The target was the bacterial sulfurtransferase TusA.

Target sequence: MKQLELDARRLLCPLPVIKTQNKVAELSSGDLLKVICTDPGALSDIPAWARIHGHQIVESVEEGDEITITVRVGA

Starting nanobody, numbered sequentially rather than by an antibody scheme: EVQLVESGGGLVQPGGSLRLSCTTSTSMYIVKDMGWYRQAPGKQRELVASIDRGLNAVYADSMKGRFTISRDNARNTVFLEMNNLTTEDTAVYYCNAYVAVTKRRSLSYWGQGTQVTVSS

Backbone model:
């Protein structure tokens, strides 16, 4: 099980979710990806994308202008 | 701490039906998404169905037409209606909920799982 970070700060929709999808394609089931964003649209886009593709959102946290969304890669 | 309690699993013959329930200890008003995943022996956990606040459902391709997810916000419960079951549906079924635990933080919670066994 790997735990990785992806910096998607200062990117606007749909770029954070596109970068997340591309990174997850390199990962295996059970791996964790922490996505760091600043566009509030990511709070909607990334969880919706994860549902459709069978991934699981572990957590989302907003601090200041930064948003961190943790994704567990599904099968 | 949010707790999820699954029920409704059991032994059923091929072609049979089951209804799974998952009740949360929190208000469904703060539950963003709920869904069902399953894990058969020797396989990875896979999505079965998920439903959001707006009642938009997503199903894995192999479950389309046979399974229906619904949520009853007044009862803090999500349901999975499973019809035309086959031995391939034998697995432990897990409830998942993605919950807005504070204004700035959301977390996912898992139930303990309920066994579904399809056997003649």
């Amino acid at each position: 099980m790997k735990q990785l970070e992806l910096d998607a700060r200062r990117l606007l929709c749909p770029l954070p979710v596109i970068k997340t999808q591309n990174k997850v394609a390199e990962l295996s089931s059970g791996d964790l990806l922490k996505v760091i964003c600043t566009d509030p649209g990511a709070l909607s886009d990334i969880p919706a994308w994860a549902r459709i593709h069978g991934h699981q959102i572990v957590e989302s946290v907003e601090e200041g202008d930064e948003i961190t969304i943790t994704v567990r890669v599904g099968a | 701490e949010v707790q999820l309690v699954e029920s409704g699993g059991g032994l059923v013959q091929p072609g049979g039906s089951l209804r799974l329930s998952c009740t949360t200890s929190t208000s469904m008003y703060i539950v963003k998404d709920m869904g069902w995943y399953r894990q058969a022996p020797g396989k990875q956990r896979e999505l079965v169905a998920s439903i959001d606040r707006g009642l938009n459902a997503v199903y894995a391709d192999s479950m389309k037409g046979r399974f229906t997810i619904s949520r009853d916000n007044a009862r803090n419960t999500v349901f999975l209606e499973m019809n035309n079951l086959t031995t391939e549906d034998t697995a432990v079924y897990y409830c998942n909920a993605y919950v807005a635990v504070t204004k700035r933080r959301s977390l996912s919670y898992w139930g303990q799982g309920t066994q579904v066994t399809v056997s003649s």

All structures and binding effects described here were computed, not measured.

In the presence of D33I, the first swap, predicted binding to the target appeared enhanced. In CDR1, the aspartate had rested against target R51 and formed a salt bridge with it. Isoleucine kept only the packing, while binder Y98 gained a contact with target E59. Since binder D52 also paired with the arginine, a second acid was perhaps less useful than a nonpolar surface alongside it. This variant became the incumbent, the design on which the next step was built.

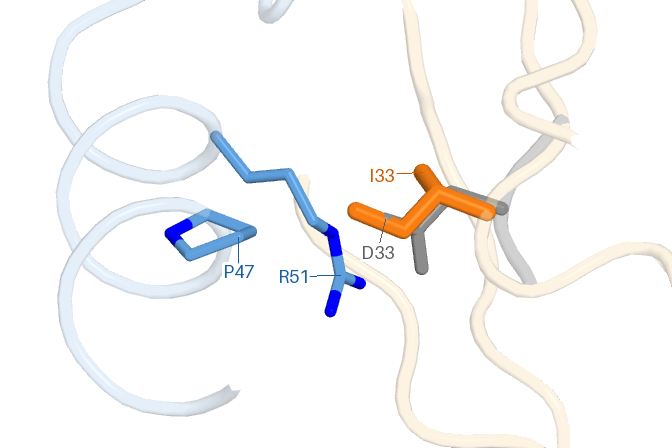
D33I beside target P47 and R51, with the old side chain in gray, the new one in orange and target residues in blue. Here and below, any dashes link polar atoms that lie close in one sampled model; the description keeps to bonds found in a majority of the models.

I51V/N56S, in the binder's CDR2, strengthened predicted binding. Binder position 51 only grazed target R51 with either side chain. Serine at 56 kept the backbone hydrogen bond to that arginine and added another hydrogen bond to it. The extra bond was a plausible source of the gain, although the swaps were not separated. Both were carried forward.

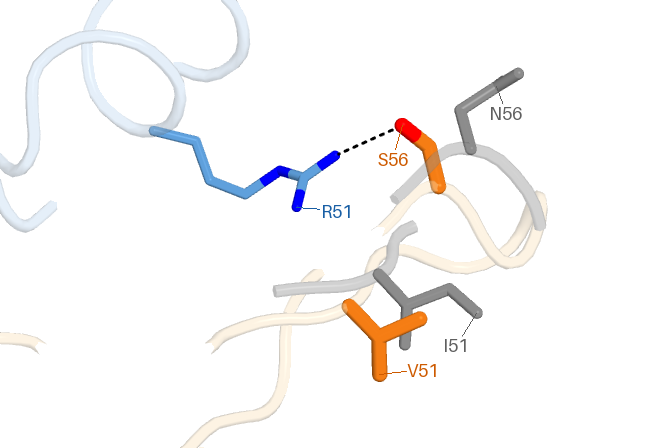
I51V and N56S near target R51.

Y29R/L107V was worth a look because it hardly moved predicted binding. Position 29 in CDR1 had no lasting contact with the target before or after. In CDR3, the shorter valine merely brushed target V58 and E59, whereas leucine had packed against E59, and binder Y98 also lost its contact with that glutamate. This packing seemed dispensable, and the incumbent stayed.

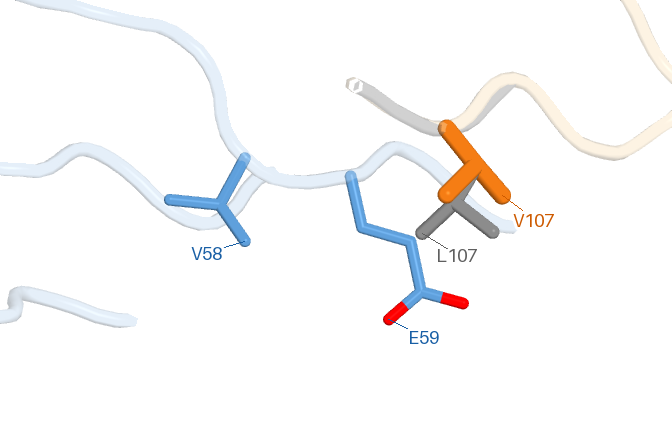
L107V beside target V58 and E59.

Scoring R105K suggested poorer predicted binding. Lysine at this CDR3 position still lay against target V61 but lost the salt bridge to target E59, and a new contact between binder V58 and target I52 did not compensate. Positive charge alone was apparently not enough, perhaps because arginine reaches farther and offers more hydrogen bond donors. The swap was dropped.

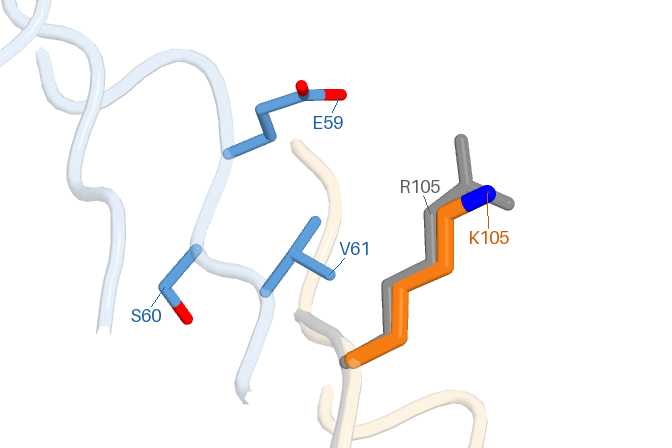
R105K with target E59, S60 and V61.

The modelled outcome of S50G/V58T/S108R was a greatly destabilized complex. In the incumbent, binder S50 had hydrogen bonded to target R51, and both it and binder V58 had packed against that residue. Binder S108 had bonded to the backbone of target I57 and V58. The variant could not be placed reliably, so its contacts were unknown and no single swap could be blamed. None was kept.

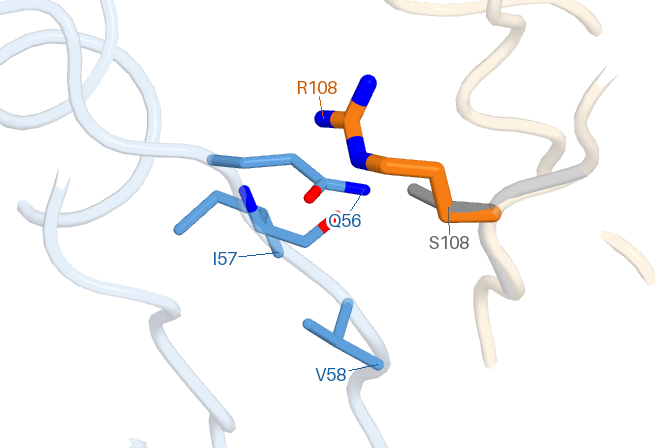
S108R laid onto the earlier design's pose, near target Q56, I57 and V58.

With D52S/Y98F present, predicted binding appeared diminished. Serine in CDR2 still touched target R51 but could not form the salt bridge. Phenylalanine in CDR3 still met target I57 and E59 but lacked the hydroxyl for the hydrogen bond to target S60. Binder S108 also lost its bond to the backbone of target I57. Packing seemed a poor substitute for these polar links, and the incumbent stood.

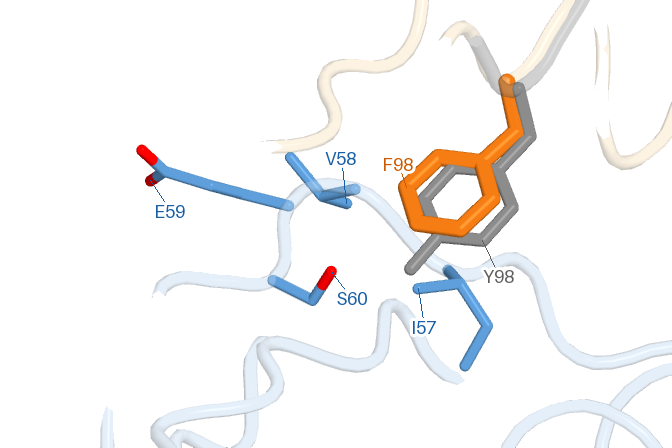
Y98F among target I57, V58, E59 and S60.

N96L/Y98W/S108L, all in the binder's CDR3, weakened predicted binding sharply. Position 96 lost its faint contact with target Q56. Tryptophan spread across target L43, P47, I57, E59 and S60, bonding to the L43 backbone instead of to S60. Leucine at 108 lay against target P47 and I57 without the serine's hydrogen bonds. The binder shifted, losing the bond from its Q44 to target S29, as well as the S50 backbone bond and D52 packing at target R51. The added bulk may have pushed it out of register, and the swaps were discarded.

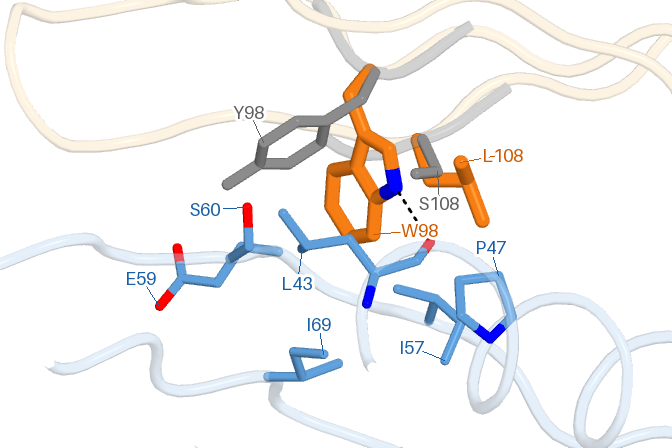
Y98W and S108L near target L43, P47, I57, E59 and S60, with the old binder laid onto the new pose.

Y98K/L107F deserved a look because it severely impaired predicted binding. The tyrosine had contacted target I57, E59 and S60, and the leucine had leaned on E59. A flexible cation replaced one and a rigid ring the other, but no dependable pose emerged to show what either did. The incumbent was retained.

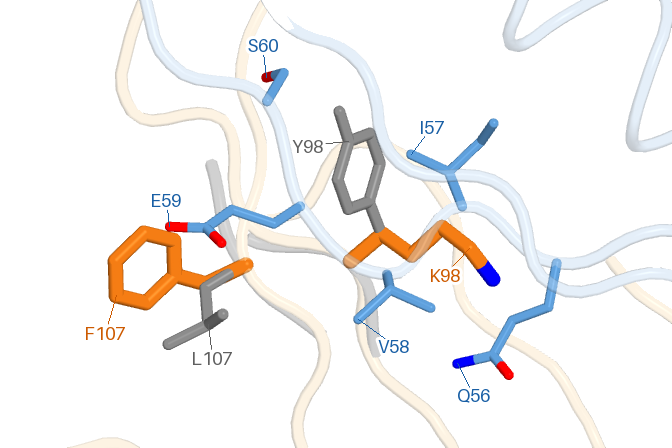
Y98K and L107F laid onto the earlier design's pose, along target Q56 to S60.

Scoring L55G suggested essentially unchanged binding in the model. Neither leucine nor glycine at this CDR2 position made a persistent contact with the target, which fitted the result. The swap was not adopted at this step.

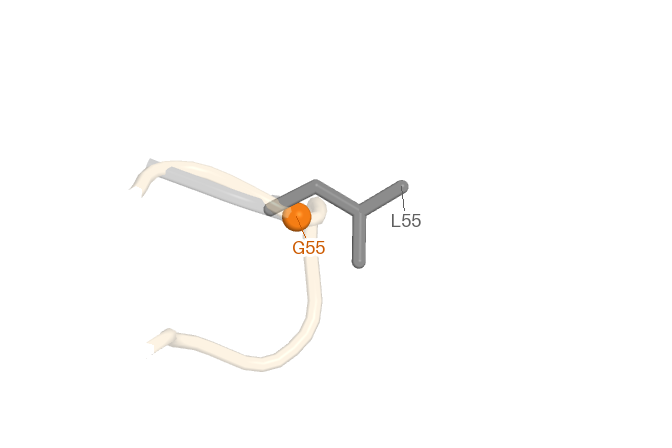
L55G, with no target residue close enough to be drawn.

The predicted outcome of L55G/A57P/L107V was a more stable complex. G55 remained out of contact, binder position 57 still only skimmed target R51, and V107 traded packing against target E59 for glancing contacts with target V58 and E59. These contacts did not explain the gain. Proline restricts the backbone and may have helped shape CDR2, possibly together with the glycine, but it was never tried alone. All three swaps entered the incumbent.

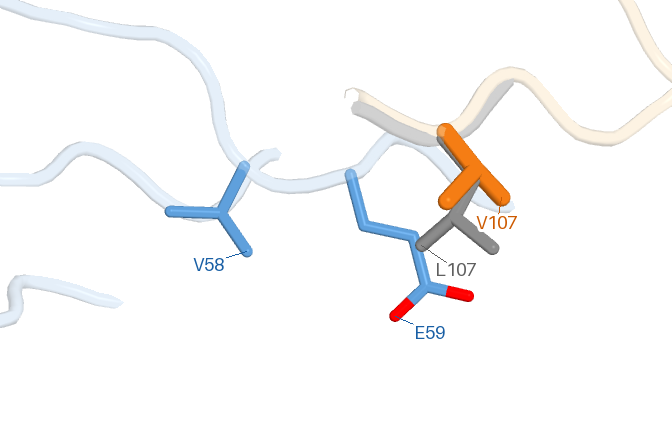
L107V next to target V58 and E59.

In the presence of V51I/Y98F/V101K, predicted binding appeared greatly diminished. The restored isoleucine hardly reached target R51, like the valine before it, and position 101 in CDR3 stayed out of contact. Phenylalanine again lost the hydrogen bond to target S60, and it sat against target I57 and E59 rather than P47 and I57. The missing hydroxyl was a reasonable suspect, though its effect was not isolated. The incumbent held.

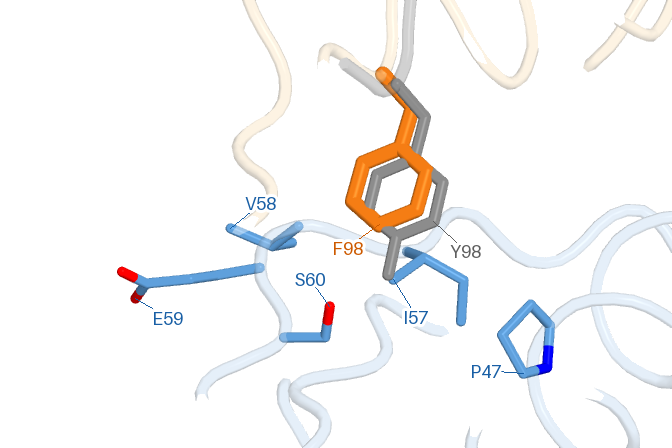
Y98F with target P47 and I57 to S60.

R104S/S108L, in the binder's CDR3, weakened predicted binding markedly. R104 had packed against target E62 and paired with it backbone to backbone. S108 had done the same with target V58, while also bonding to target Q56 and the I57 backbone. Leucine has no hydroxyl and might crowd this strand pairing, but the variant's placement was too uncertain to tell. Both swaps were set aside.

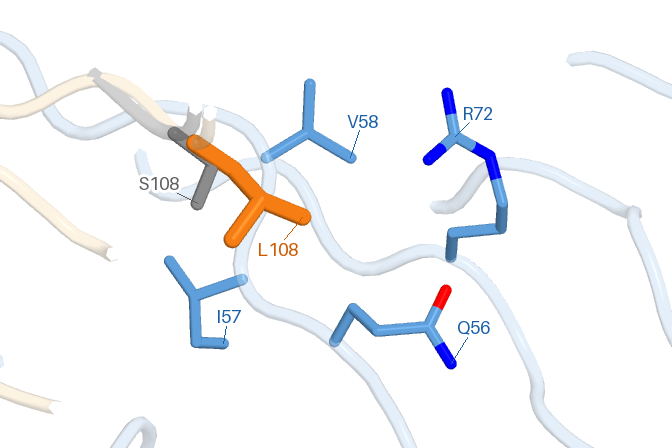
S108L near target Q56, I57, V58 and R72.

Y98G/R105F merited a look because it heavily impaired modelled binding. Glycine removed the side chain that had covered target P47 and I57 and bonded to S60, while phenylalanine removed the charge that had paired with target E59. No trustworthy pose was found, either loss could have contributed, and the incumbent remained.

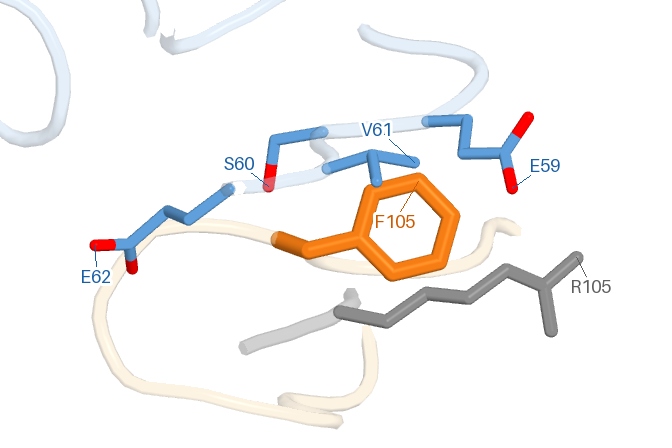
R105F laid onto the earlier design's pose, along target E59 to E62.

Scoring the binder swap V58Q suggested far poorer predicted binding. Glutamine at this CDR2 position still lay against target R51, but binder S50 no longer packed there. That small change in contacts hardly accounted for so large a fall. A compact, nonpolar valine may have supported the arginine's surroundings better than a long, polar side chain, and valine stayed.

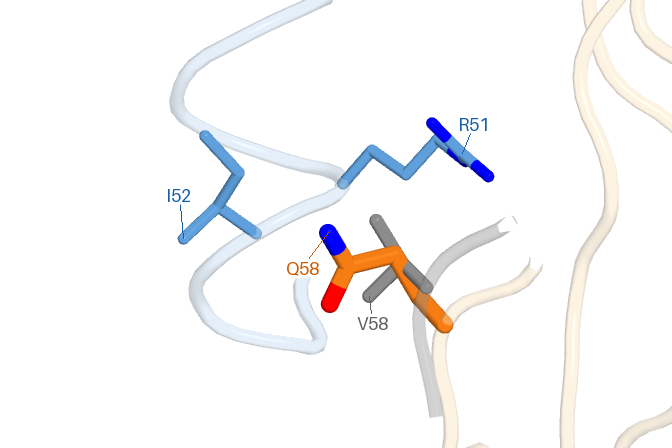
Binder V58Q beside target R51 and I52.

The computed outcome of I33W/D52Q was a strongly destabilized complex. Tryptophan maintained packing with target R51, but glutamine lost the salt bridge and nearly all contact with it. The arginine also lost its backbone hydrogen bonds with binder S50 and S56 and its packing with binder V58. Extra bulk, lost charge or both seemed to have loosened the whole site, and neither swap was kept.

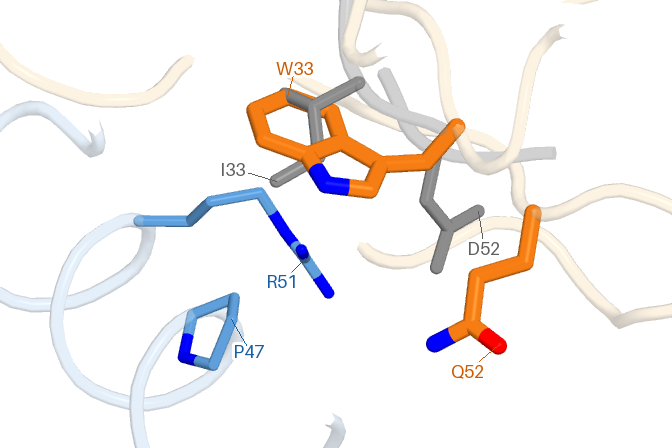
I33W and D52Q near target P47 and R51.

With D52I alone in the binder, predicted binding appeared much diminished. Isoleucine preserved the packing against target R51, and the salt bridge was the only contact lost. The same exchange had helped at position 33, so the arginine apparently still needed its remaining acidic partner. This fitted the losses in the variants carrying D52S and D52Q, and the aspartate was retained.

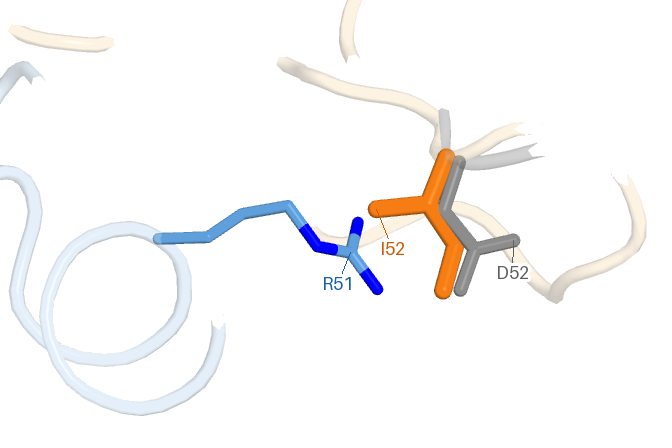
Binder D52I beside target R51.

N96T/V107R/S108W, in the binder's CDR3, weakened predicted binding drastically. N96 and V107 had made only marginal contacts, whereas S108 had hydrogen bonded to target Q56, I57 and V58. Tryptophan was plausibly too large for that spot, though with three swaps and no reliable pose this remained an inference. The incumbent was unchanged.

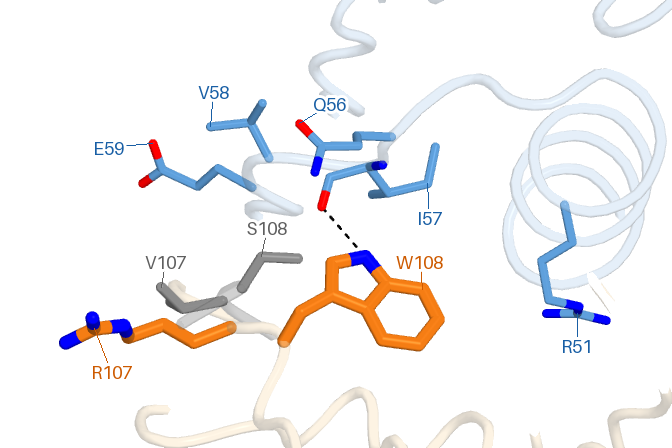
V107R and S108W near target R51 and Q56 to E59.

The best design overall carried D33I/I51V/L55G/N56S/A57P/L107V. It had a confidently modelled interface and was predicted to bind far better than the starting nanobody.

Final sequence: EVQLVESGGGLVQPGGSLRLSCTTSTSMYIVKIMGWYRQAPGKQRELVASVDRGGSPVYADSMKGRFTISRDNARNTVFLEMNNLTTEDTAVYYCNAYVAVTKRRSVSYWGQGTQVTVSS

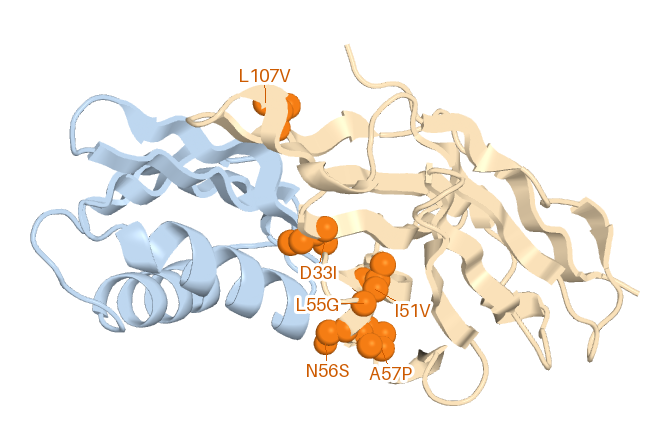
The whole final complex, with the target in pale blue, the binder in pale orange and side chains that differ from the start as orange spheres.

The predictions favored a binder that held two parts of TusA. The first was R51, on a target helix. Around it, the preferred binder residues were an acid at 52, small hydrogen-bonding serines at 50 and 56, and modest nonpolar side chains at 33 and 58. The second was the target strand from Q56 to E62, which paired with the backbone of binder positions 104, 106 and 108. There the predictions favored arginine at 105 to reach target E59, tyrosine at 98 to supply both a ring and a bond to target S60, and a small hydroxyl side chain at 108. From the binder's framework, Y37 and W110 rested against target Q56, and L47 against target G54.

Binder positions 29, 55 and 107 tolerated some change, and proline at 57 was favored in combination with G55 and V107. Single swaps argued against removing the binder's acid at 52, exchanging its R105 for lysine or replacing its V58 with glutamine. Replacing Y98 or enlarging S108 also lowered predicted binding every time, although those changes always came with other swaps.